User: A lone arginine sits in a loop of the site where an antibody Fv is modelled on an HMA domain-containing protein from Eubacteriales.

Target: MSRESAYFIVRNLDGKHDLKELKQELDTLRGVSSVSVNTQNHLVSVDYDSSGVTYDRIEHRLNRLGYEIAADASNIQTQ

Starting Fv: VH: EVQLVESGGGLVQPGRSLTLSCGASGFTVSHSNMHWVRQAPGKGLEWVSGISSRGKTQGYADSVKGRFIISRDNAKNSLYLHMRSLTAEDTALYYCAKQGTVQPGGPLSFDYWGQGTLVTVSS VL: QSVLTQPPSVSAAPGQKVAISCSGSTSNVVINLLSWYQQFPGTAPKLLLYDLDKRPSGIPDRFSGSKSGTSATLGITGLQTGDEAVYFCSTFDLSSSKQLFGGGTKLTVL

A model of the two together, with the target as the first chain:
């Protein structure tokens, strides 16, 4: 198993209602272990098991939810 | 230890092309977003271009868009900057920079830099 | 399109303190993820602070960061002659998806 983190800078990250739906939708992805959203930093952080879900699938879910990804940060390699 | 070593700089005439390379070691290059930042002699830092860890997303400063192409070869731990239609305004020391992560170094920081390779565009 | 503005120079005596400002021209700058770099003559920039106020390993706590609105401030206390350098701020512009650098501030320790 390979634990990784994905970091997205998102332009339209606003409101509490968006945060609840976003977290709920990402949590349905098998292998996602935590989701952190910081609206002041425009940052969505996802910890996941890369054997259970891919970075591309997380990114696609964000796009499907209507979020515009302005940049992504470097992935970090798990131990 | 993290190391970034740029190469490919030199003296070129305006309108010509040049390709810069950055060899990386001491970290997993395929997991890092990478950037070119330049500094004209006696001037400040200017972000030139960035490329995502998977190579799917690239960004460019307005001053170079359409003329420069960033690329990476993760199998060779290498980053490239293909520069075309060079002008005197492109004269600078070109740094290769590694983007940081949230843990530690921050997702919008440049935590490691090379020594730079000098590009001089002169007739 | 956003711009980061820094004073061109600041100075203070050894042992004193100094503040270096970095003012964003719009609210599109991601101020909480702003970073600071230290550059000595003839060398590459070095990461000094990240995420506004966090220090990488090896940076002493006399270097600090803060913000007010879309402006950030690098604070340096207990100035040493070895702190003479150019200091750059940098952050991301959400609207253009571009990384920005301030113009740099030359610190002189008199």
């Amino acid at each position: 198993m390979s634990r990784e983190s994905a970091y997205f800078i998102v332009r339209n990250l606003d409101g509490k209602h968006d945060l609840k739906e976003l977290k709920q939708e990402l949590d349905t992805l098998r292998g996602v272990s935590s989701v952190s959203v910081n609206t002041q930093n425009h940052l969505v952080s996802v910890d996941y098991d890369s054997s259970g879900v891919t970075y591309d699938r997380i990114e696609h879910r964000l796009n499907r939810l209507g979020y515009e990804i302005a940049a992504d940060a470097s992935n970090i390699q798990t131990q | 230890e993290v190391q970034l070593v740029e190469s490919g700089g030199g003296l070129v005439q305006p309108g010509r092309s040049l390709t810069l390379s950055c060899g990386a070691s001491g970290f997993t290059v395929s997991h890092s977003n990478m950037h070119w930042v330049r500094q004209a002699p006696g001037k400040g830092l200017e972000w030139v271009s960035g490329i995502s860890s998977r190579g799917k997303t690239q960004g460019y400063a307005d001053s170079v868009k359409g003329r420069f192409i960033i690329s990476r070869d993760n199998a060779k731990n290498s980053l490239y900057l293909h520069m075309r239609s060079l002008t005197a305004e492109d004269t600078a020391l070109y740094y290769c920079a590694k983007q940081g992560t949230v843990q530690p170094g921050g997702p919008l920081s440049f935590d490691y830099w090379g020594q730079g390779t000098l590009v001089t565009v002169s007739s | 399109q956003s711009v980061l503005t820094q004073p061109p120079s600041v100075s203070a005596a050894p042992g004193q303190k100094v503040a270096i400002s970095c003012s964003g021209s719009t609210s599109n700058v991601v101020i909480n993820l702003l970073s600071w770099y230290q550059q000595f003559p003839g060398t590459a920039p070095k990461l000094l602070l990240y995420d506004l106020d966090k220090r990488p390993s090896g940076i002493p706590d006399r270097f600090s960061g803060s913000k007010s609105g879309t402006s950030a401030t690098l604070g340096i206390t207990g100035l040493q002659t070895g702190d003479e350098a150019v200091y750059f701020c940098s952050t991301f512009d959400l609207s253009s998806s571009k990384q920005l650098f301030g113009g740099g501030t030359k610190l002189t320790v008199l």

How does the antibody meet that arginine?

Reply: Target R11 hydrogen-bonds to light S97 and the backbone of light L94. All structures and binding changes here are computed from predicted interfaces, not measured. Antibody residues are marked heavy or light and numbered sequentially along each chain; unmarked residues are the target's. Each design builds on the template, the best so far.

User: What does heavy S32T+L108D with light S95A do?

Reply: Heavy L108 rests against I9, while heavy S32 grazes S74 and light S95 grazes R11. Computed binding goes down. No reliable pose emerges, but a charge beside hydrophobic I9 is a plausible cost.

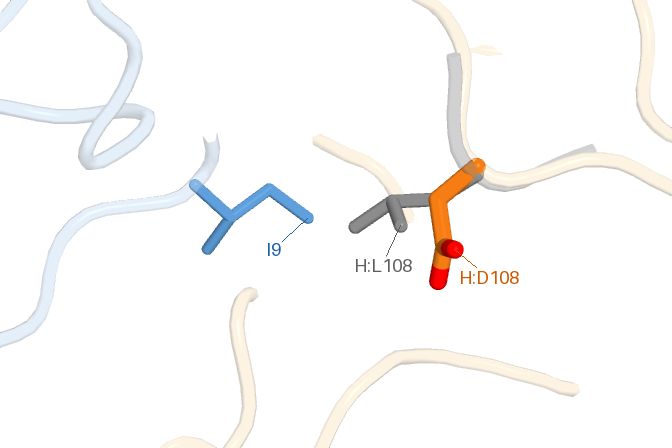
Heavy L108D beside I9, with the old side chain gray, the new one orange and target residues blue. Throughout, dashed lines are the polar contacts of just the one model drawn; the description keeps to bonds found in a majority of the models.

User: And heavy T28K+S52N+P104E?

Reply: Heavy S52 brushes D72; the others make no lasting contact. This design scores far above the start and becomes the template. Heavy N52 hydrogen-bonds to D72, and heavy Q58 to that residue's backbone. The longer amide may reach the carboxylate better, though no mutation is tested alone.

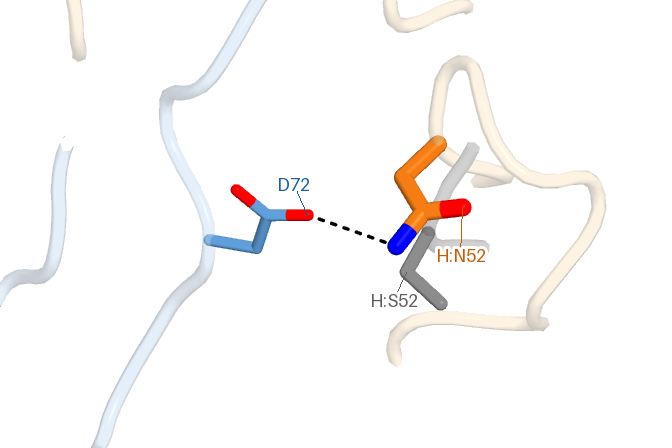
Heavy S52N beside D72.

User: What about heavy V102I with light L94I?

Reply: Heavy V102 lies against Y7, and light L94 against R11 and H42. The pair is predicted to be neutral, so the template stays. Both isoleucines keep those contacts, suggesting that similar hydrophobic shapes fit.

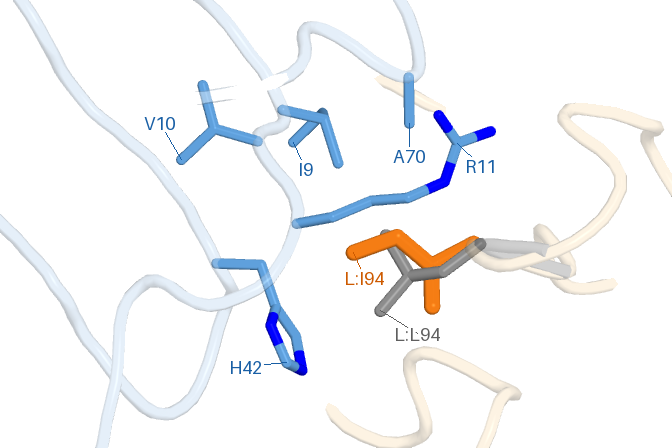
Light L94I among I9, R11 and H42.

User: Heavy H31K with light S97D?

Reply: Heavy H31 contacts I76; light S97 hydrogen-bonds to R11 and the A70 backbone. The pair is expected to reduce affinity sharply. There is no dependable pose, but aspartate cannot donate a hydrogen bond as serine does, which may matter.

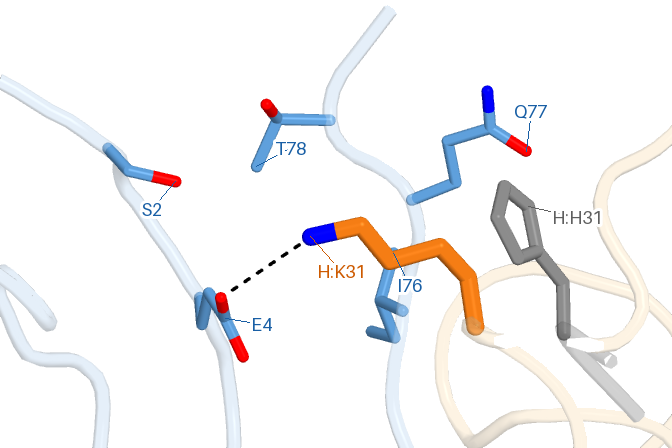
Heavy H31K near I76 and Q77.

User: How does heavy S32N fare?

Reply: The serine has no stable target contact. Computed binding goes up, and the mutation joins the template. The asparagine only skims N75, but heavy H31 and N33 gain hydrogen bonds to the target backbone and heavy S53 meets I76, suggesting an indirect effect on loop shape.

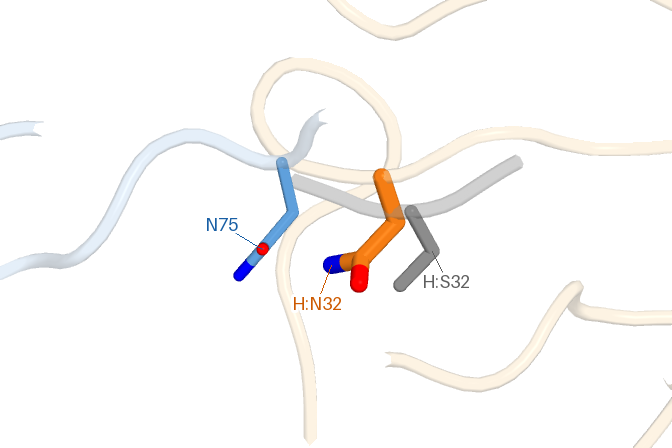
Heavy S32N beside N75.

User: Heavy S53K+P107R?

Reply: Heavy S53 sits against I76, and heavy P107 just reaches A73. The design scores far below the template. Without a trustworthy pose, crowding by long, charged side chains is only a guess.

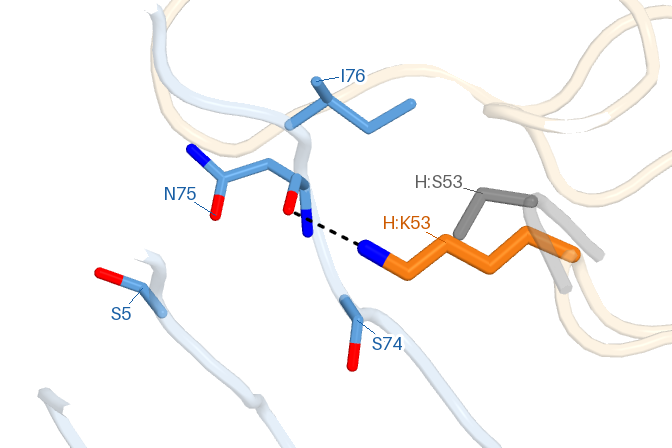
Heavy S53K near S74, N75 and I76.

User: What happens with light N32H?

Reply: The asparagine hydrogen-bonds to N41. Computed binding is essentially unchanged, and the mutation is not kept. Histidine leans on Q40 instead, perhaps an even trade.

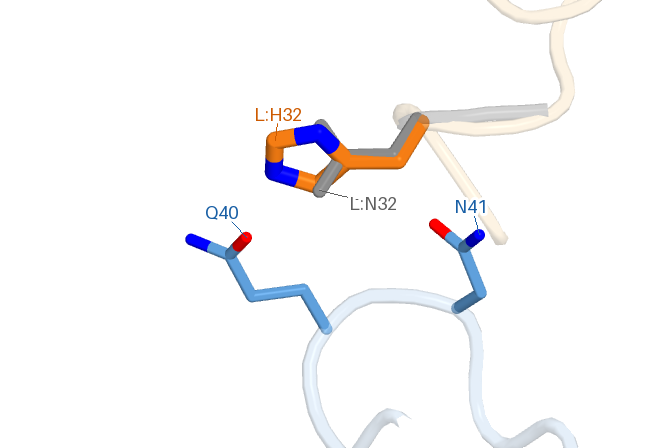
Light N32H beside Q40 and N41.

User: And heavy Q99D+Q103I?

Reply: Heavy Q99 grazes D72 and A73, while heavy Q103 hydrogen-bonds to Y7. The pair is predicted to be beneficial and enters the template. Heavy I103 and T101 now pack against I76, and heavy N33 gains a bond to D72, although heavy H31 leaves I76. Covering that hydrophobic residue from CDR-H3 may help, but heavy D99 could contribute despite lacking steady contact.

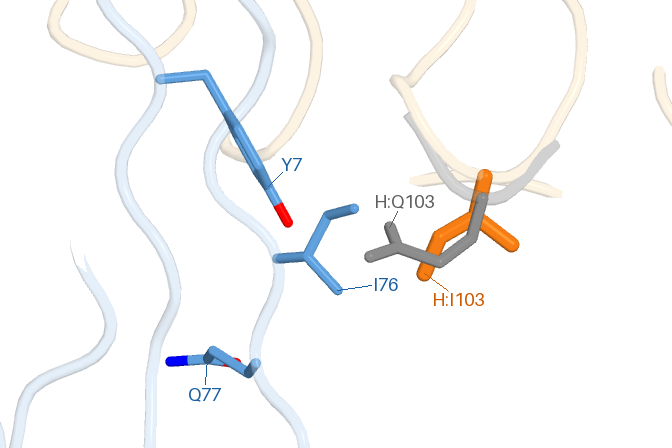
Heavy Q103I near Y7, I76 and Q77.

User: Heavy R54V+T101Q with light S96Q?

Reply: Heavy R54 lies against Y55, heavy T101 against I76, and light S96 brushes R11. Computed binding goes down steeply. Those contacts persist, but heavy N33 loses its bond to the D72 side chain, at best a partial explanation.

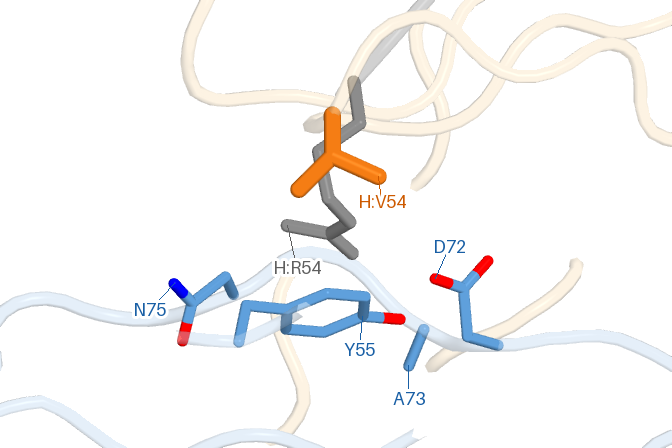
Heavy R54V near Y55 and D72.

User: What about light S95K alone?

Reply: The serine's backbone hydrogen-bonds to R11. The mutation is expected to reduce affinity. That bond survives, so the cost may come from placing a positive charge near arginine.

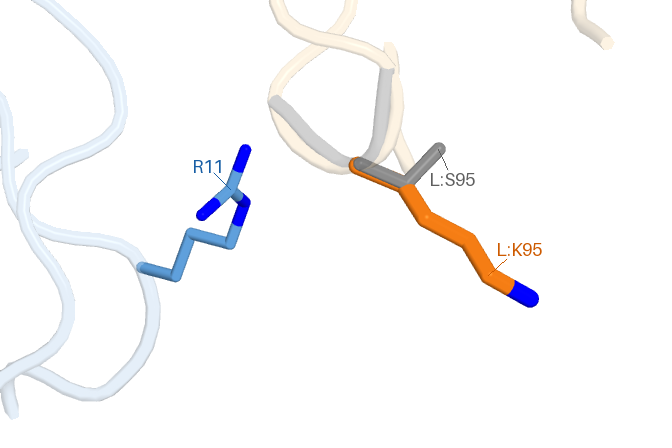
Light S95K beside R11.

User: Heavy G100A?

Reply: The glycine hardly contacts S74. Alanine is predicted to be strongly deleterious. Its own contact is similar, but heavy N33 loses the D72 side chain. Glycine may allow a loop shape that supports its neighbours.

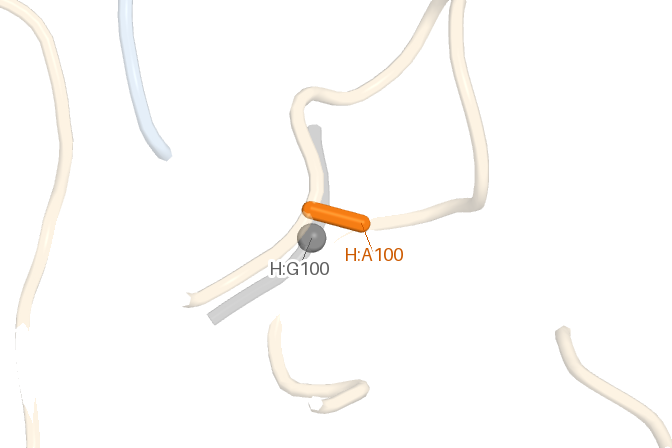
Heavy G100A, with no target residue close enough to draw.

User: How about heavy N33Y+R54L with light S95A?

Reply: Heavy N33 hydrogen-bonds to D72 and S74, heavy R54 meets Y55, and the light S95 backbone bonds to R11. This scores far below the template. Those hydrogen bonds disappear, with tyrosine resting on A73 and leucine still on Y55. The lost bonds, along with lost I76 packing, probably contribute.

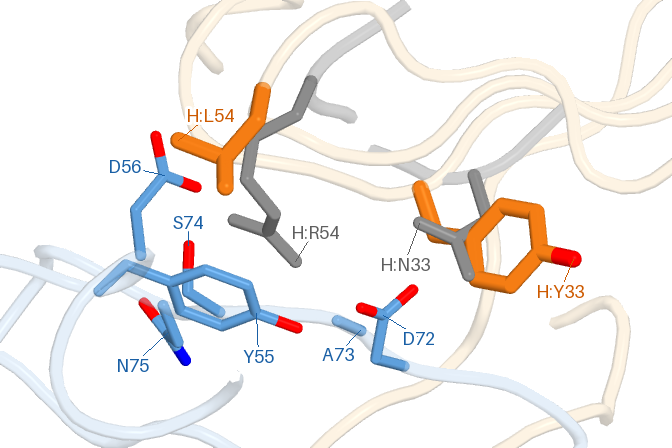
Heavy N33Y+R54L near Y55, D72, A73 and S74.

User: Heavy T101E with light L33M?

Reply: Heavy T101 touches I76, and light L33 touches N41. The pair is predicted to be severely damaging. Methionine adds I9 contact, but heavy E101 and I103 come away from I76, and heavy N33 loses bonds. A carboxylate may suit that hydrophobic spot poorly.

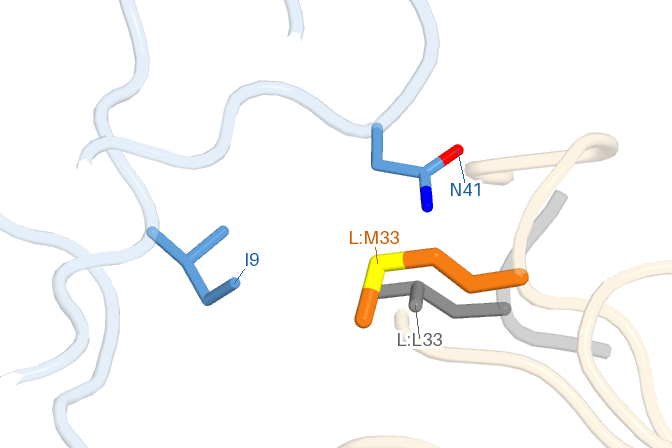
Light L33M beside I9 and N41.

User: And heavy L108F with light S95T?

Reply: Heavy L108 contacts I9, and the light S95 backbone bonds to R11. Computed binding goes down. Phenylalanine spreads onto A71, D72 and A73, but threonine only grazes R11 and heavy N33 loses bonds to D72 and S74. The extra packing apparently fails to compensate.

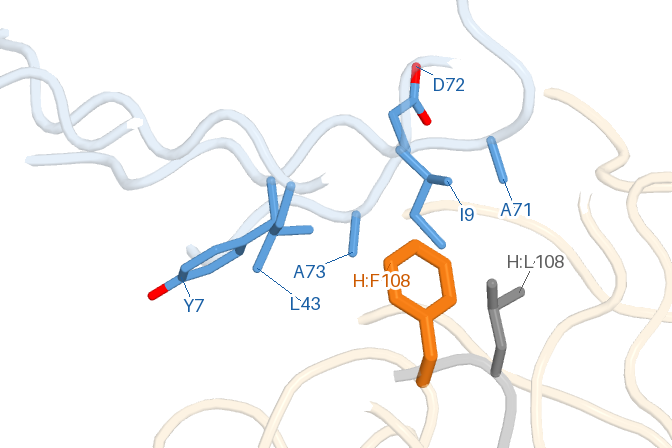
Heavy L108F near I9, A71, D72 and A73.

User: What does light L94E do?

Reply: The leucine lies against R11 and H42, its backbone bonded to R11. Glutamate is expected to reduce affinity greatly. It keeps those contacts and bonds to the N12 backbone, yet heavy T101 and I103 lose I76. The position seems to prefer a hydrophobic side chain, even beside arginine.

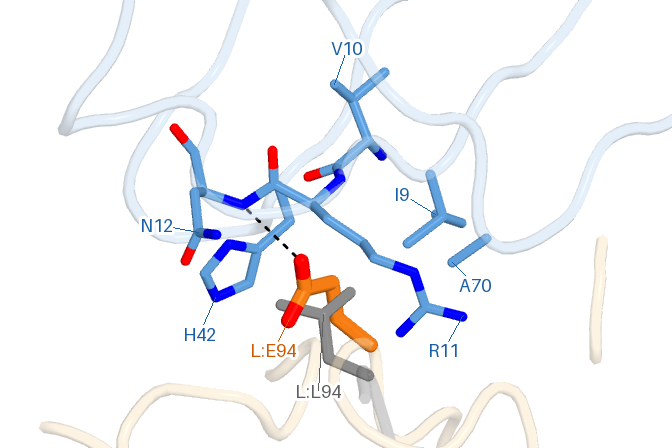
Light L94E near R11, N12 and H42.

User: Heavy G100N+P107I with light L94V?

Reply: Heavy G100 skims S74, heavy P107 skims A73, and light L94 meets R11 and H42. The design scores below the template. Valine keeps the leucine's contacts and isoleucine reaches I9, D72 and A73, but heavy N33 loses bonds. Replacing glycine and proline may reshape the loop.

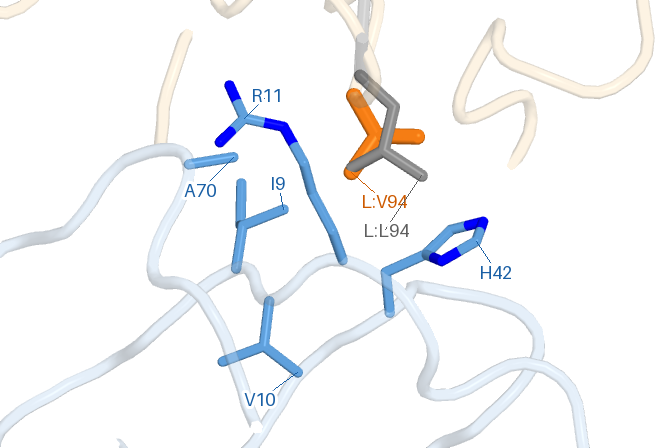
Light L94V among I9, R11 and H42.

User: Heavy H31F+N52D+R54G?

Reply: Heavy H31 brushes S74, N75 and Q77, heavy N52 bonds to D72, and heavy R54 rests on Y55. Computed binding goes down sharply. Heavy F31 makes a backbone bond with N75, but heavy D52 faces the like-charged D72 and glycine gives up Y55. Repulsion and lost packing are both plausible causes.

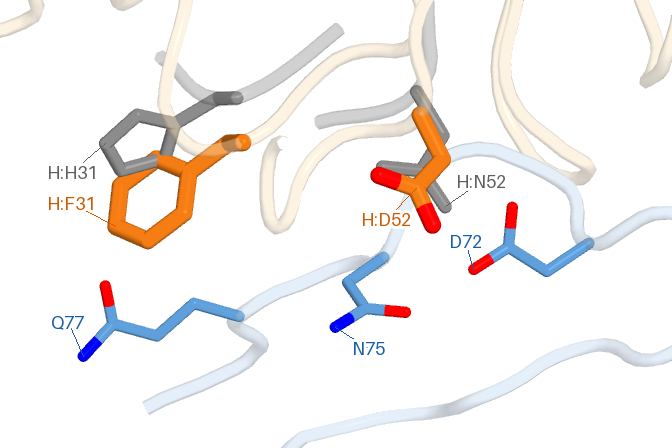
Heavy H31F+N52D near D72, N75 and Q77.

User: Which design is best overall?

Reply: The one carrying heavy T28K+S32N+S52N+Q99D+Q103I+P104E, with the light chain unchanged. It scores far above the start, and its interface is predicted with confidence.

Final Fv: VH: EVQLVESGGGLVQPGRSLTLSCGASGFKVSHNNMHWVRQAPGKGLEWVSGINSRGKTQGYADSVKGRFIISRDNAKNSLYLHMRSLTAEDTALYYCAKDGTVIEGGPLSFDYWGQGTLVTVSS VL: QSVLTQPPSVSAAPGQKVAISCSGSTSNVVINLLSWYQQFPGTAPKLLLYDLDKRPSGIPDRFSGSKSGTSATLGITGLQTGDEAVYFCSTFDLSSSKQLFGGGTKLTVL

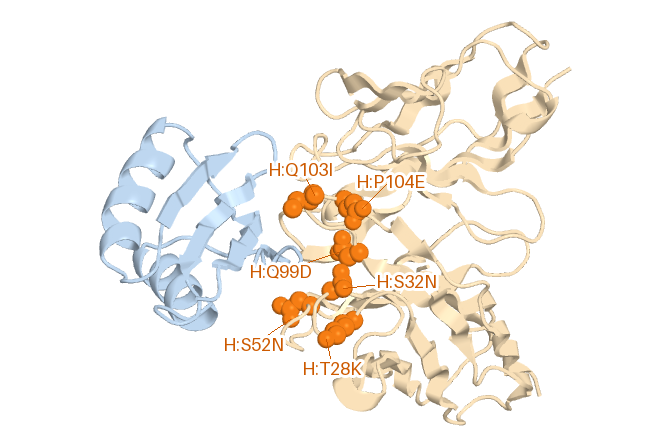
The final complex, with the target pale blue, the binder pale orange and side chains that differ from the start as orange spheres.

User: What does this target want from a binder?

Reply: The predictions favor neutral hydrogen-bond donors around D72, supplied by heavy N33 and N52, with heavy N32 probably shaping the loop. They favor uncharged packing from heavy T101 and I103 on I76, heavy V102 on Y7, and heavy L108 and light F92 on I9. Around R11, they favor aliphatic light L94 and small, polar light S95 and S97. Heavy R54 covers Y55, heavy K56 pairs with E59, and light V30, N32 and L33 meet Q40 through H42.

Single mutations argue against glutamate at light 94, lysine at light 95 and even alanine at heavy 100. Combined mutations suggest, less firmly, avoiding acids at heavy 52, 101 and 108 or light 97, and bulk that gains contact at the expense of heavy N33's hydrogen bonds.